# Reading a minibinder interface on a Planctomycetota recombinase

The target is a recombinase from a Planctomycetota bacterium, possibly just one domain of it: MAKKLSAPKTDAWDWFSKWVRVKDCLETTGFPFVGECVTCGRRFHISFLQAGHCFPGRKNARLFQEELVHAQCRFCNEGKHGCPTKYRKIMEKRYTPKEVEKWEIEGKRFIHDRDMDFEGIAKKYKDKLDKLLRGCGYYSYEELLGNR

The starting design is a 67-residue minibinder: MIEELKKIFKPYNEEDGSQFLILVHALDIPDSMFKKFKEFVEKNDDFSEEFKEAVRAVEEMRKKKKR

Modelled complex:
Amino acid sequence: MAKKLSAPKTDAWDWFSKWVRVKDCLETTGFPFVGECVTCGRRFHISFLQAGHCFPGRKNARLFQEELVHAQCRFCNEGKHGCPTKYRKIMEKRYTPKEVEKWEIEGKRFIHDRDMDFEGIAKKYKDKLDKLLRGCGYYSYEELLGNR
Amino acid sequence: MIEELKKIFKPYNEEDGSQFLILVHALDIPDSMFKKFKEFVEKNDDFSEEFKEAVRAVEEMRKKKKR
Repeated sequence: MAKKLSAPKTDAWDWFSKWVRVKDCLETTGFPFVGECVTCGRRFHISFLQAGHCFPGRKNARLFQEELVHAQCRFCNEGKHGCPTKYRKIMEKRYTPKEVEKWEIEGKRFIHDRDMDFEGIAKKYKDKLDKLLRGCGYYSYEELLGNR
Repeated sequence: MIEELKKIFKPYNEEDGSQFLILVHALDIPDSMFKKFKEFVEKNDDFSEEFKEAVRAVEEMRKKKKR
């Protein structure tokens, strides 16, 4: 039986990942329900996109790092283990190799779960998501997906 | 309308399933957003002619939905 993340950490991740997927959809297509996978460039309905990390592992130091988490299709994220070599090259083109290397090093830092403000992170990304959705005519993520 | 859409666009694999959900979503968005979406699809060579035809069919289905 797999170990469950704490409820605050799971909640923070859920809000963050929704925000990442909507943000990338809007940035790549102009629409919140369709987006481009960061590594293969193919377009998918938002429900087929995941929040994929440039640097694998769910370390607290990088789990919520906006620059290095993007919408990624299941085929790339699961089937090709996140495409780490390609993903890194894309980030280096977007930001520079020097910045990416800096973030890789910083992301290795150990931060205990008790030292993370998961509830504050959840609120932050819920608020950011709500702002994006209102800007494109939706009141909630559930409305976007047709769940009322 | 979803069953009607399946007759127009049959998903045979997971990627087709994603494309189908985009079409389902396009049935219910506001008219102003749909016009922008159709334009986006038509201008982008990465979308197949089959998908572009499906979007035009969605436009007709939307018209029938109106009173």

The site centres on the target's R42–H45 strand. Around it lie an aromatic loop (F31, P32, F33), a second loop carrying S47 and F48, and helical residues including R74 and L144. The binder faces this surface mainly with its second and third helices.

All structures and binding effects here come from a prediction model, not from laboratory tests. Each round mutates the best design so far, called the template, and is compared with it.

## 1. G17R

Is predicted binding impaired by G17R, in the binder's helix 2?

Result: Not at all; it's enhanced, and this variant becomes the template. Arginine only grazes target F48, as glycine did, so direct contact explains little. Elsewhere, binder E14 settles against F48, and binder H25 trades a hydrogen bond to target H45 for contact with Y138. Replacing flexible glycine may steady the helix.

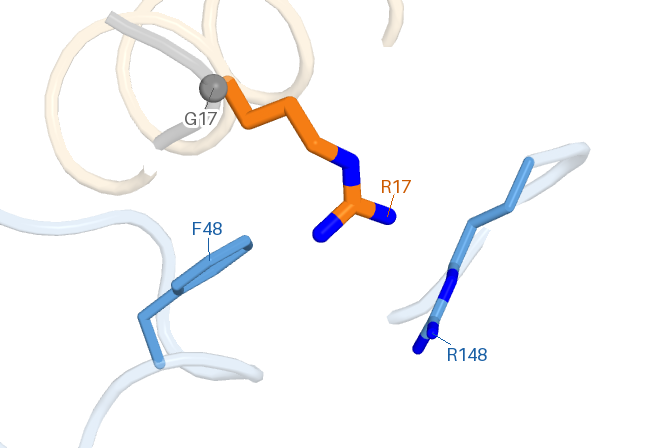
G17R near target F48 and R148, with the old side chain gray, the new one orange and target residues blue. Dashes in these pictures mark polar contacts in a single prediction; a bond that most other predictions lack is treated as absent in the text.

## 2. L21K

In the model, does L21K in helix 2 tighten or loosen the complex?

Result: Neither; the modelled complex holds about as well, and the template stays. Lysine keeps leucine's contacts with target H45 and F48 but loses R148. Its long hydrocarbon stem can apparently stand in for leucine.

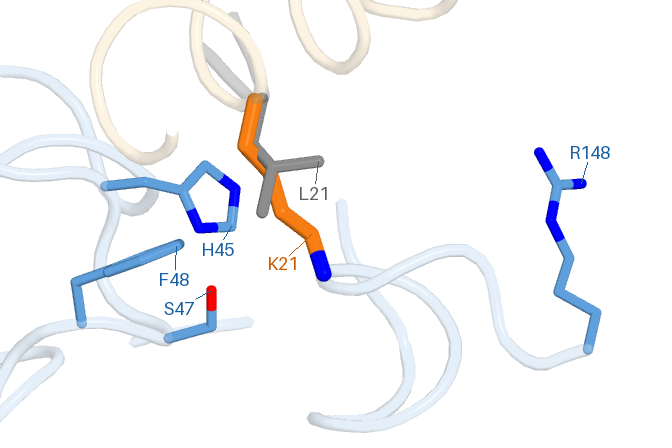
L21K with target H45, S47, F48 and R148.

## 3. P11A and L21K

What is the predicted consequence of pairing L21K with P11A, in the loop before helix 2?

Result: Enhanced binding, and both mutations enter the template. K21 now keeps leucine's partners, target H45, F48 and R148, and adds hydrogen bonds to S47 and the R148 backbone. Binder H25 also regains its bond to H45.

Neither proline nor alanine at position 11 holds a steady target contact. Since L21K alone was neutral, removing proline may let the helix seat differently, though P11A is not tested alone.

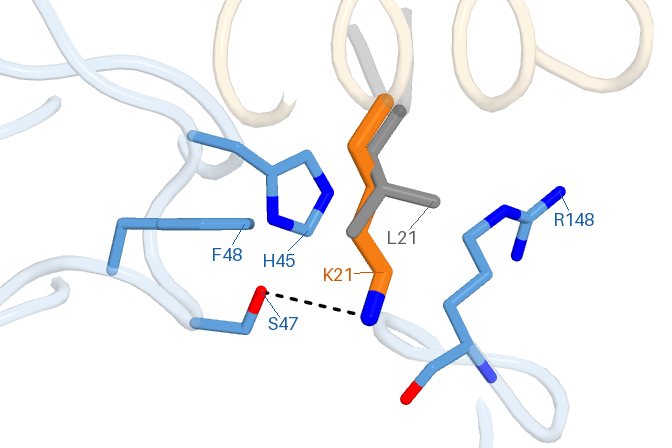
L21K in the double mutant, with target H45, S47, F48 and R148.

## 4. E14N and I22L

Does the variant with E14N and I22L, both in helix 2, gain or lose predicted affinity?

Result: It loses affinity and is set aside. Shorter, neutral N14 gives up the salt bridge to target R74 and hardly reaches F48. L22 retains target V34 and H45 but exchanges F44 for F33. This round cannot divide the cost between them.

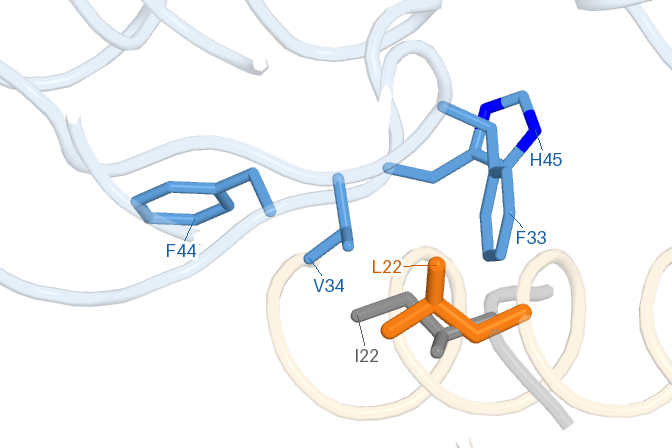
I22L in the double mutant, with target F33, V34, F44 and H45.

## 5. K36R

Does K36R, in helix 3, impair modelled binding?

Result: No, it's preserved, and the template is unchanged. Both long, positive side chains lie against target F31, which seems to accept either.

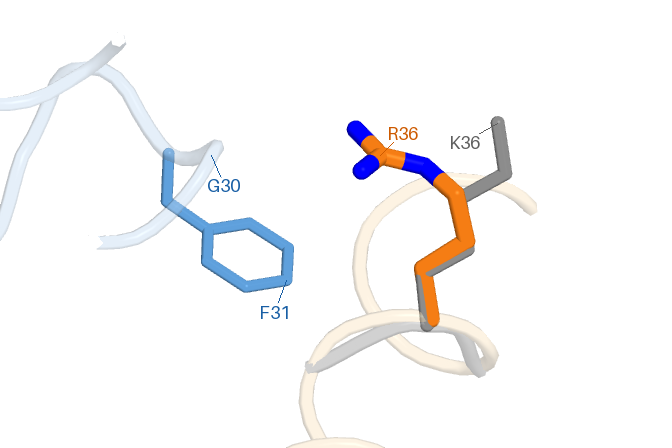
K36R beside target G30 and F31.

## 6. Q19N

Is Q19N, in helix 2, predicted to tighten or loosen the complex?

Result: It loosens the complex, so Q19 stays. Glutamine hydrogen-bonds to the backbone of target R43, while asparagine merely brushes that residue. Binder E15 also loses contact with target F44. Being one carbon shorter probably leaves the amide too far from the strand.

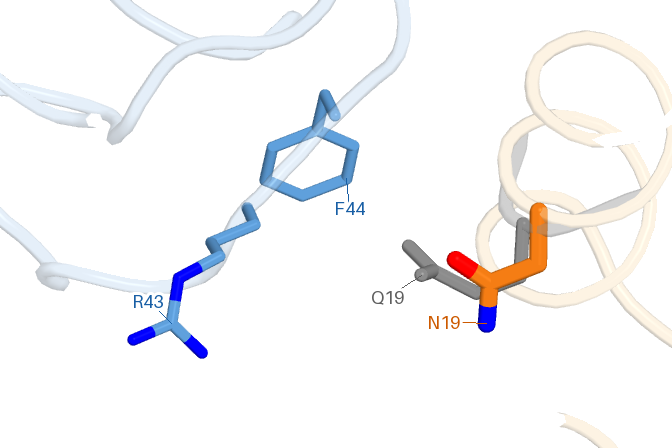
Q19N with target R43 and F44.

## 7. M33E

What does M33E, in helix 3, do to predicted binding?

Result: Binding is reduced, and M33 is retained. Methionine spreads across target F31, P32 and F33, whereas glutamate scarcely meets F31. A charged carboxylate is likely a poor match for this greasy loop.

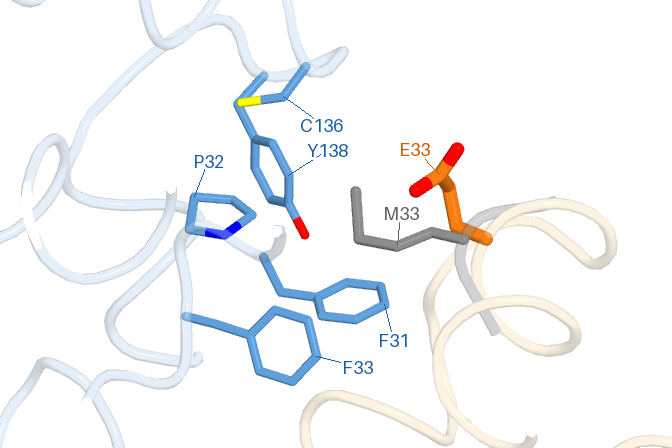
M33E with target F31, P32, F33, C136 and Y138.

## 8. K36R and F47Y

Is affinity expected to rise or fall with K36R plus F47Y, in the loop after helix 3?

Result: Neither; predicted affinity is conserved, and neither mutation is kept. R36 rests on target F31 as lysine did, and Y47 takes over phenylalanine's contact with target R43.

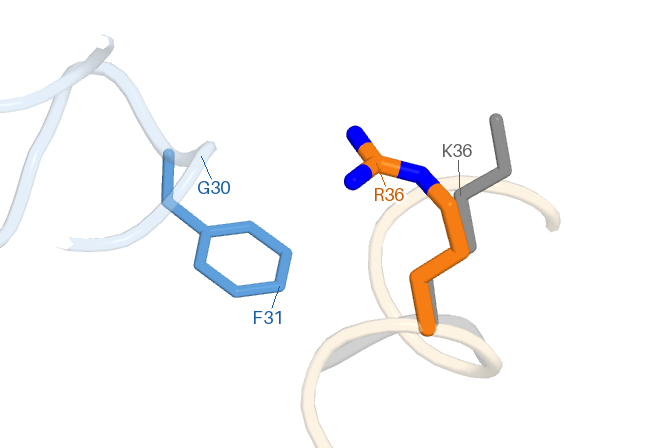
K36R in the double mutant, beside target G30 and F31.

## 9. H25F

Is computed binding impaired by H25F, in helix 2?

Result: Yes, impaired, so H25 stays. Histidine nestles among target F33, H45, L144 and R148, hydrogen-bonding to H45 and the L144 backbone. Phenylalanine can make neither bond. It keeps F33 and L144 but swaps H45 and R148 for Y138, E143 and G146. Binder M33 also slips off target P32 and F33. A purely nonpolar ring appears insufficient here.

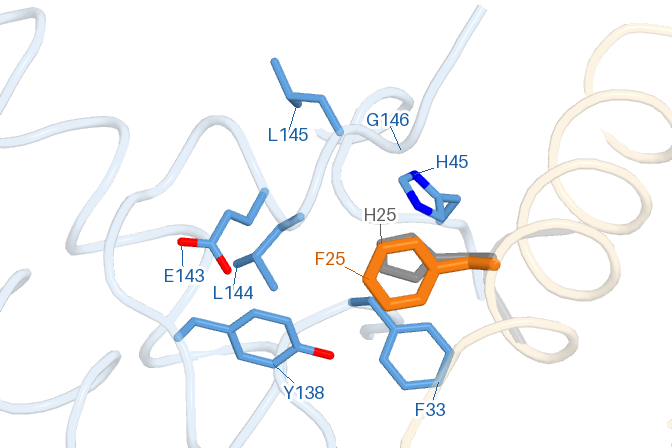
H25F among target F33, H45, Y138, E143, L144, L145 and G146.

## 10. I22L

Does I22L alone tighten or loosen the modelled complex?

Result: It loosens it, and I22 remains. As in round 4, leucine gains target F33 but loses F44, and here binder M33 also leaves P32. The two residues are isomers, so branching, rather than greasiness, probably decides the fit against the strand.

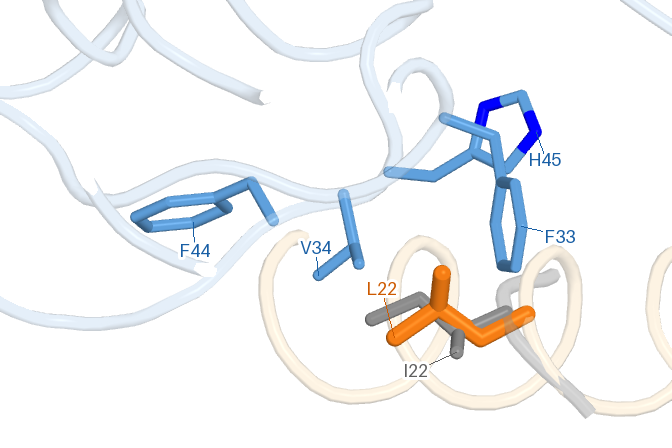
I22L with target F33, V34, F44 and H45.

## 11. F40H

What is the predicted effect of F40H, in helix 3?

Result: Essentially unaltered binding, so the template stands. Phenylalanine touches target T29, F31 and R43, while histidine keeps only F31. New contacts of binder E14 with target F75, and binder M33 with target Y138, may compensate.

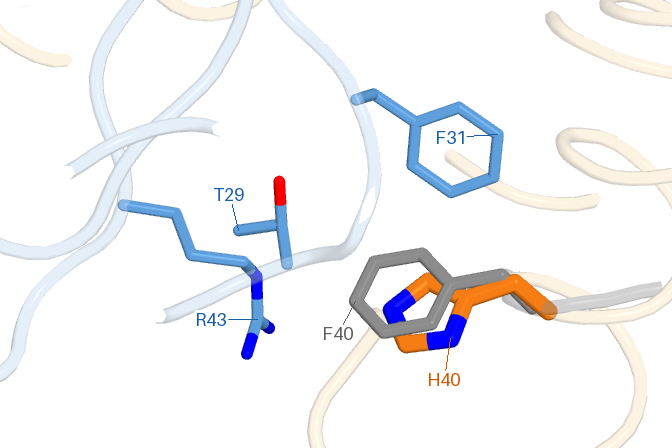
F40H with target T29, F31 and R43.

## 12. F47Y

Does F47Y alone gain or lose affinity in the prediction?

Result: Neither; affinity is conserved, and the template keeps F47. Either ring lies against target R43, a common aromatic–arginine pairing, and the hydroxyl brings no new contact.

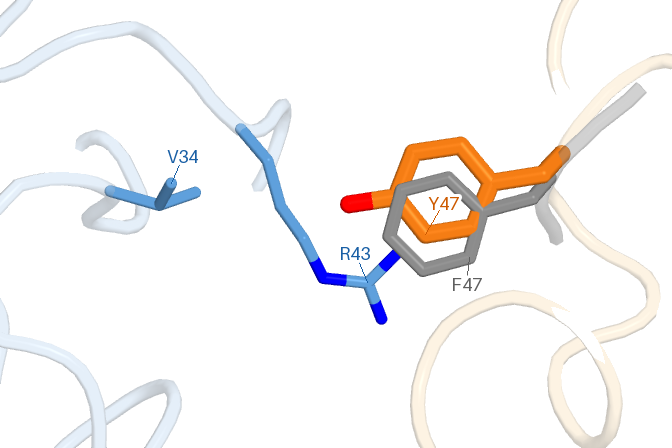
F47Y near target V34 and R43.

## 13. R17K

Is predicted binding impaired by R17K, in helix 2?

Result: No, it's preserved, and R17 stays. In the current template arginine sits against target F48, and lysine does likewise, consistent with either long, helix-friendly residue serving. Binder E14 loses its salt bridge to target R74 without evident cost, so that bridge may be dispensable.

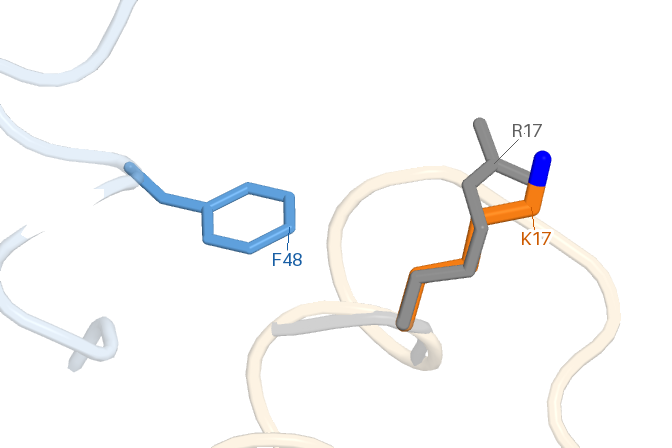
R17K beside target F48.

## 14. K36R and K38Y

In the model, do K36R and K38Y, both in helix 3, tighten or loosen the complex?

Result: Neither, and the template stays as it is. R36 keeps the contact with target F31 and adds a hydrogen bond to the G30 backbone, with no net benefit. Position 38 has no lasting target contact as lysine or tyrosine.

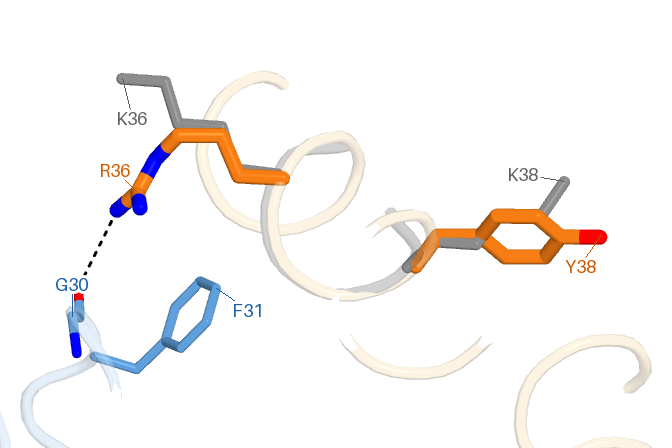
The K36R, K38Y variant, with target G30 and F31.

## 15. H25Q

What is the computed consequence of H25Q, in helix 2?

Result: Reduced binding, so H25 is retained. Glutamine preserves both hydrogen bonds and the contact with target F33, yet loses the close packing against H45, L144 and R148. Binder M33 again leaves target P32 and F33. Together with H25F, this suggests the position needs both a ring and polar atoms.

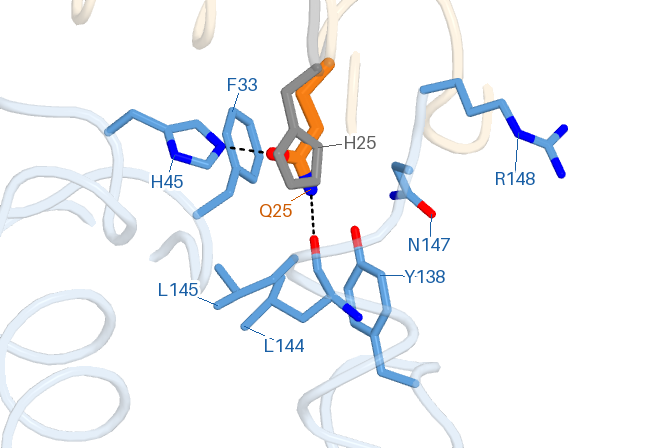
H25Q among target F33, H45, Y138, L144, L145, N147 and R148.

## 16. F37M

Does F37M, in helix 3, gain or lose predicted affinity?

Result: It loses affinity and is dropped. Methionine still touches target F31 and F33, as phenylalanine did, but nearby binder M33 loses target P32 and F33. The rigid ring may brace this hydrophobic cluster better than a flexible chain.

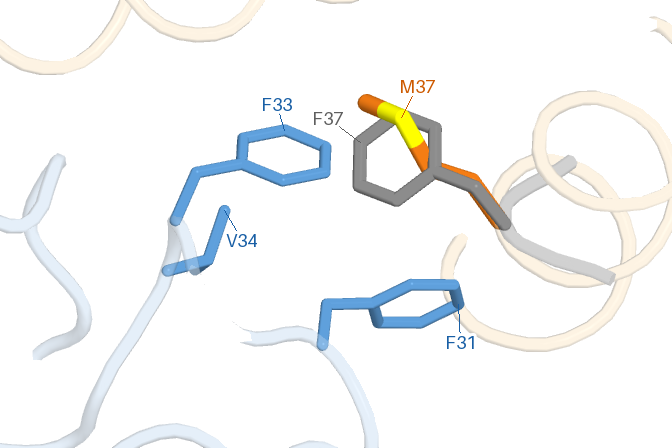
F37M with target F31, F33 and V34.

## 17. F40A

Is modelled binding impaired by F40A, in helix 3?

Result: Yes, impaired, so F40 stays. Alanine loses target T29 and R43 and keeps F31. The tolerated histidine did the same, so those losses alone cannot explain the drop. Here, however, binder M33 also loses target P32 and F33, suggesting that a ring's bulk supports the cluster.

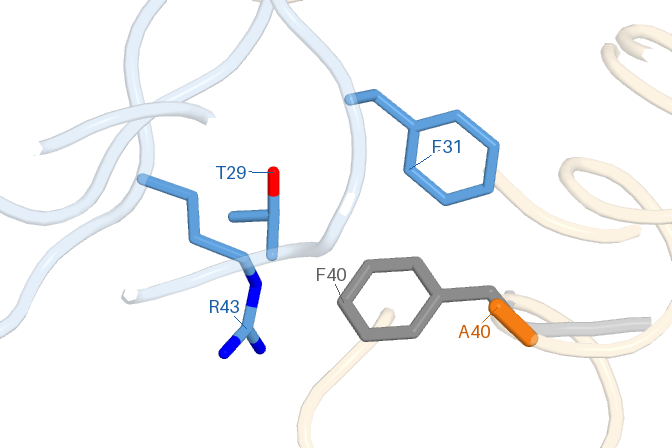
F40A with target T29, F31 and R43.

## What this target wants

The best design overall comes from round 3, carries P11A, G17R and L21K, and has a confidently modelled interface with far better predicted binding than the start: MIEELKKIFKAYNEEDRSQFKILVHALDIPDSMFKKFKEFVEKNDDFSEEFKEAVRAVEEMRKKKKR

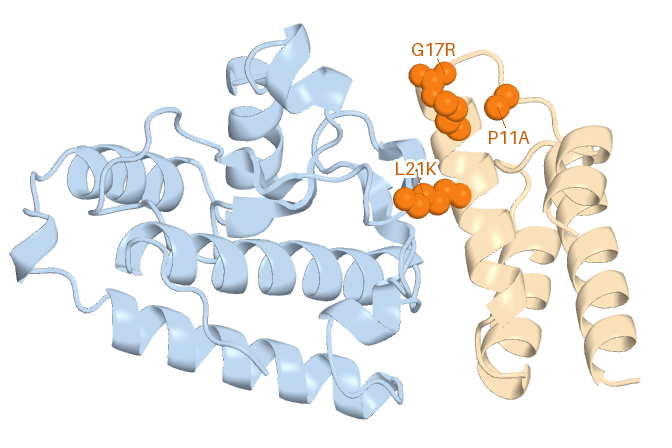
The whole final complex, with the target pale blue, the binder pale orange and side chains that differ from the start as orange spheres.

Along binder helix 2, the predictions favor a precise fit: glutamine at 19 to reach the target's R43 backbone, isoleucine at 22 against V34, F44 and H45, and histidine at 25 for both packing and hydrogen bonds. They also favor arginine or lysine at 17, and lysine at 21 when paired with alanine at 11.

On helix 3, they favor a hydrophobic cover for the target's F31–F33 loop: methionine at 33, phenylalanine at 37 and a ring at 40. Binder positions 36, 38 and 47 tolerate the substitutions tried. The model also shows salt bridges from binder E15, D28 and D46 to target R42, R148 and R43, respectively, though no round mutates those positions.

The predictions argue against glycine at binder position 17, a shorter amide at 19, leucine at 22 and a negative charge at 33. They also disfavor giving up either the ring or the polarity at 25, or removing the rings at 37 and 40.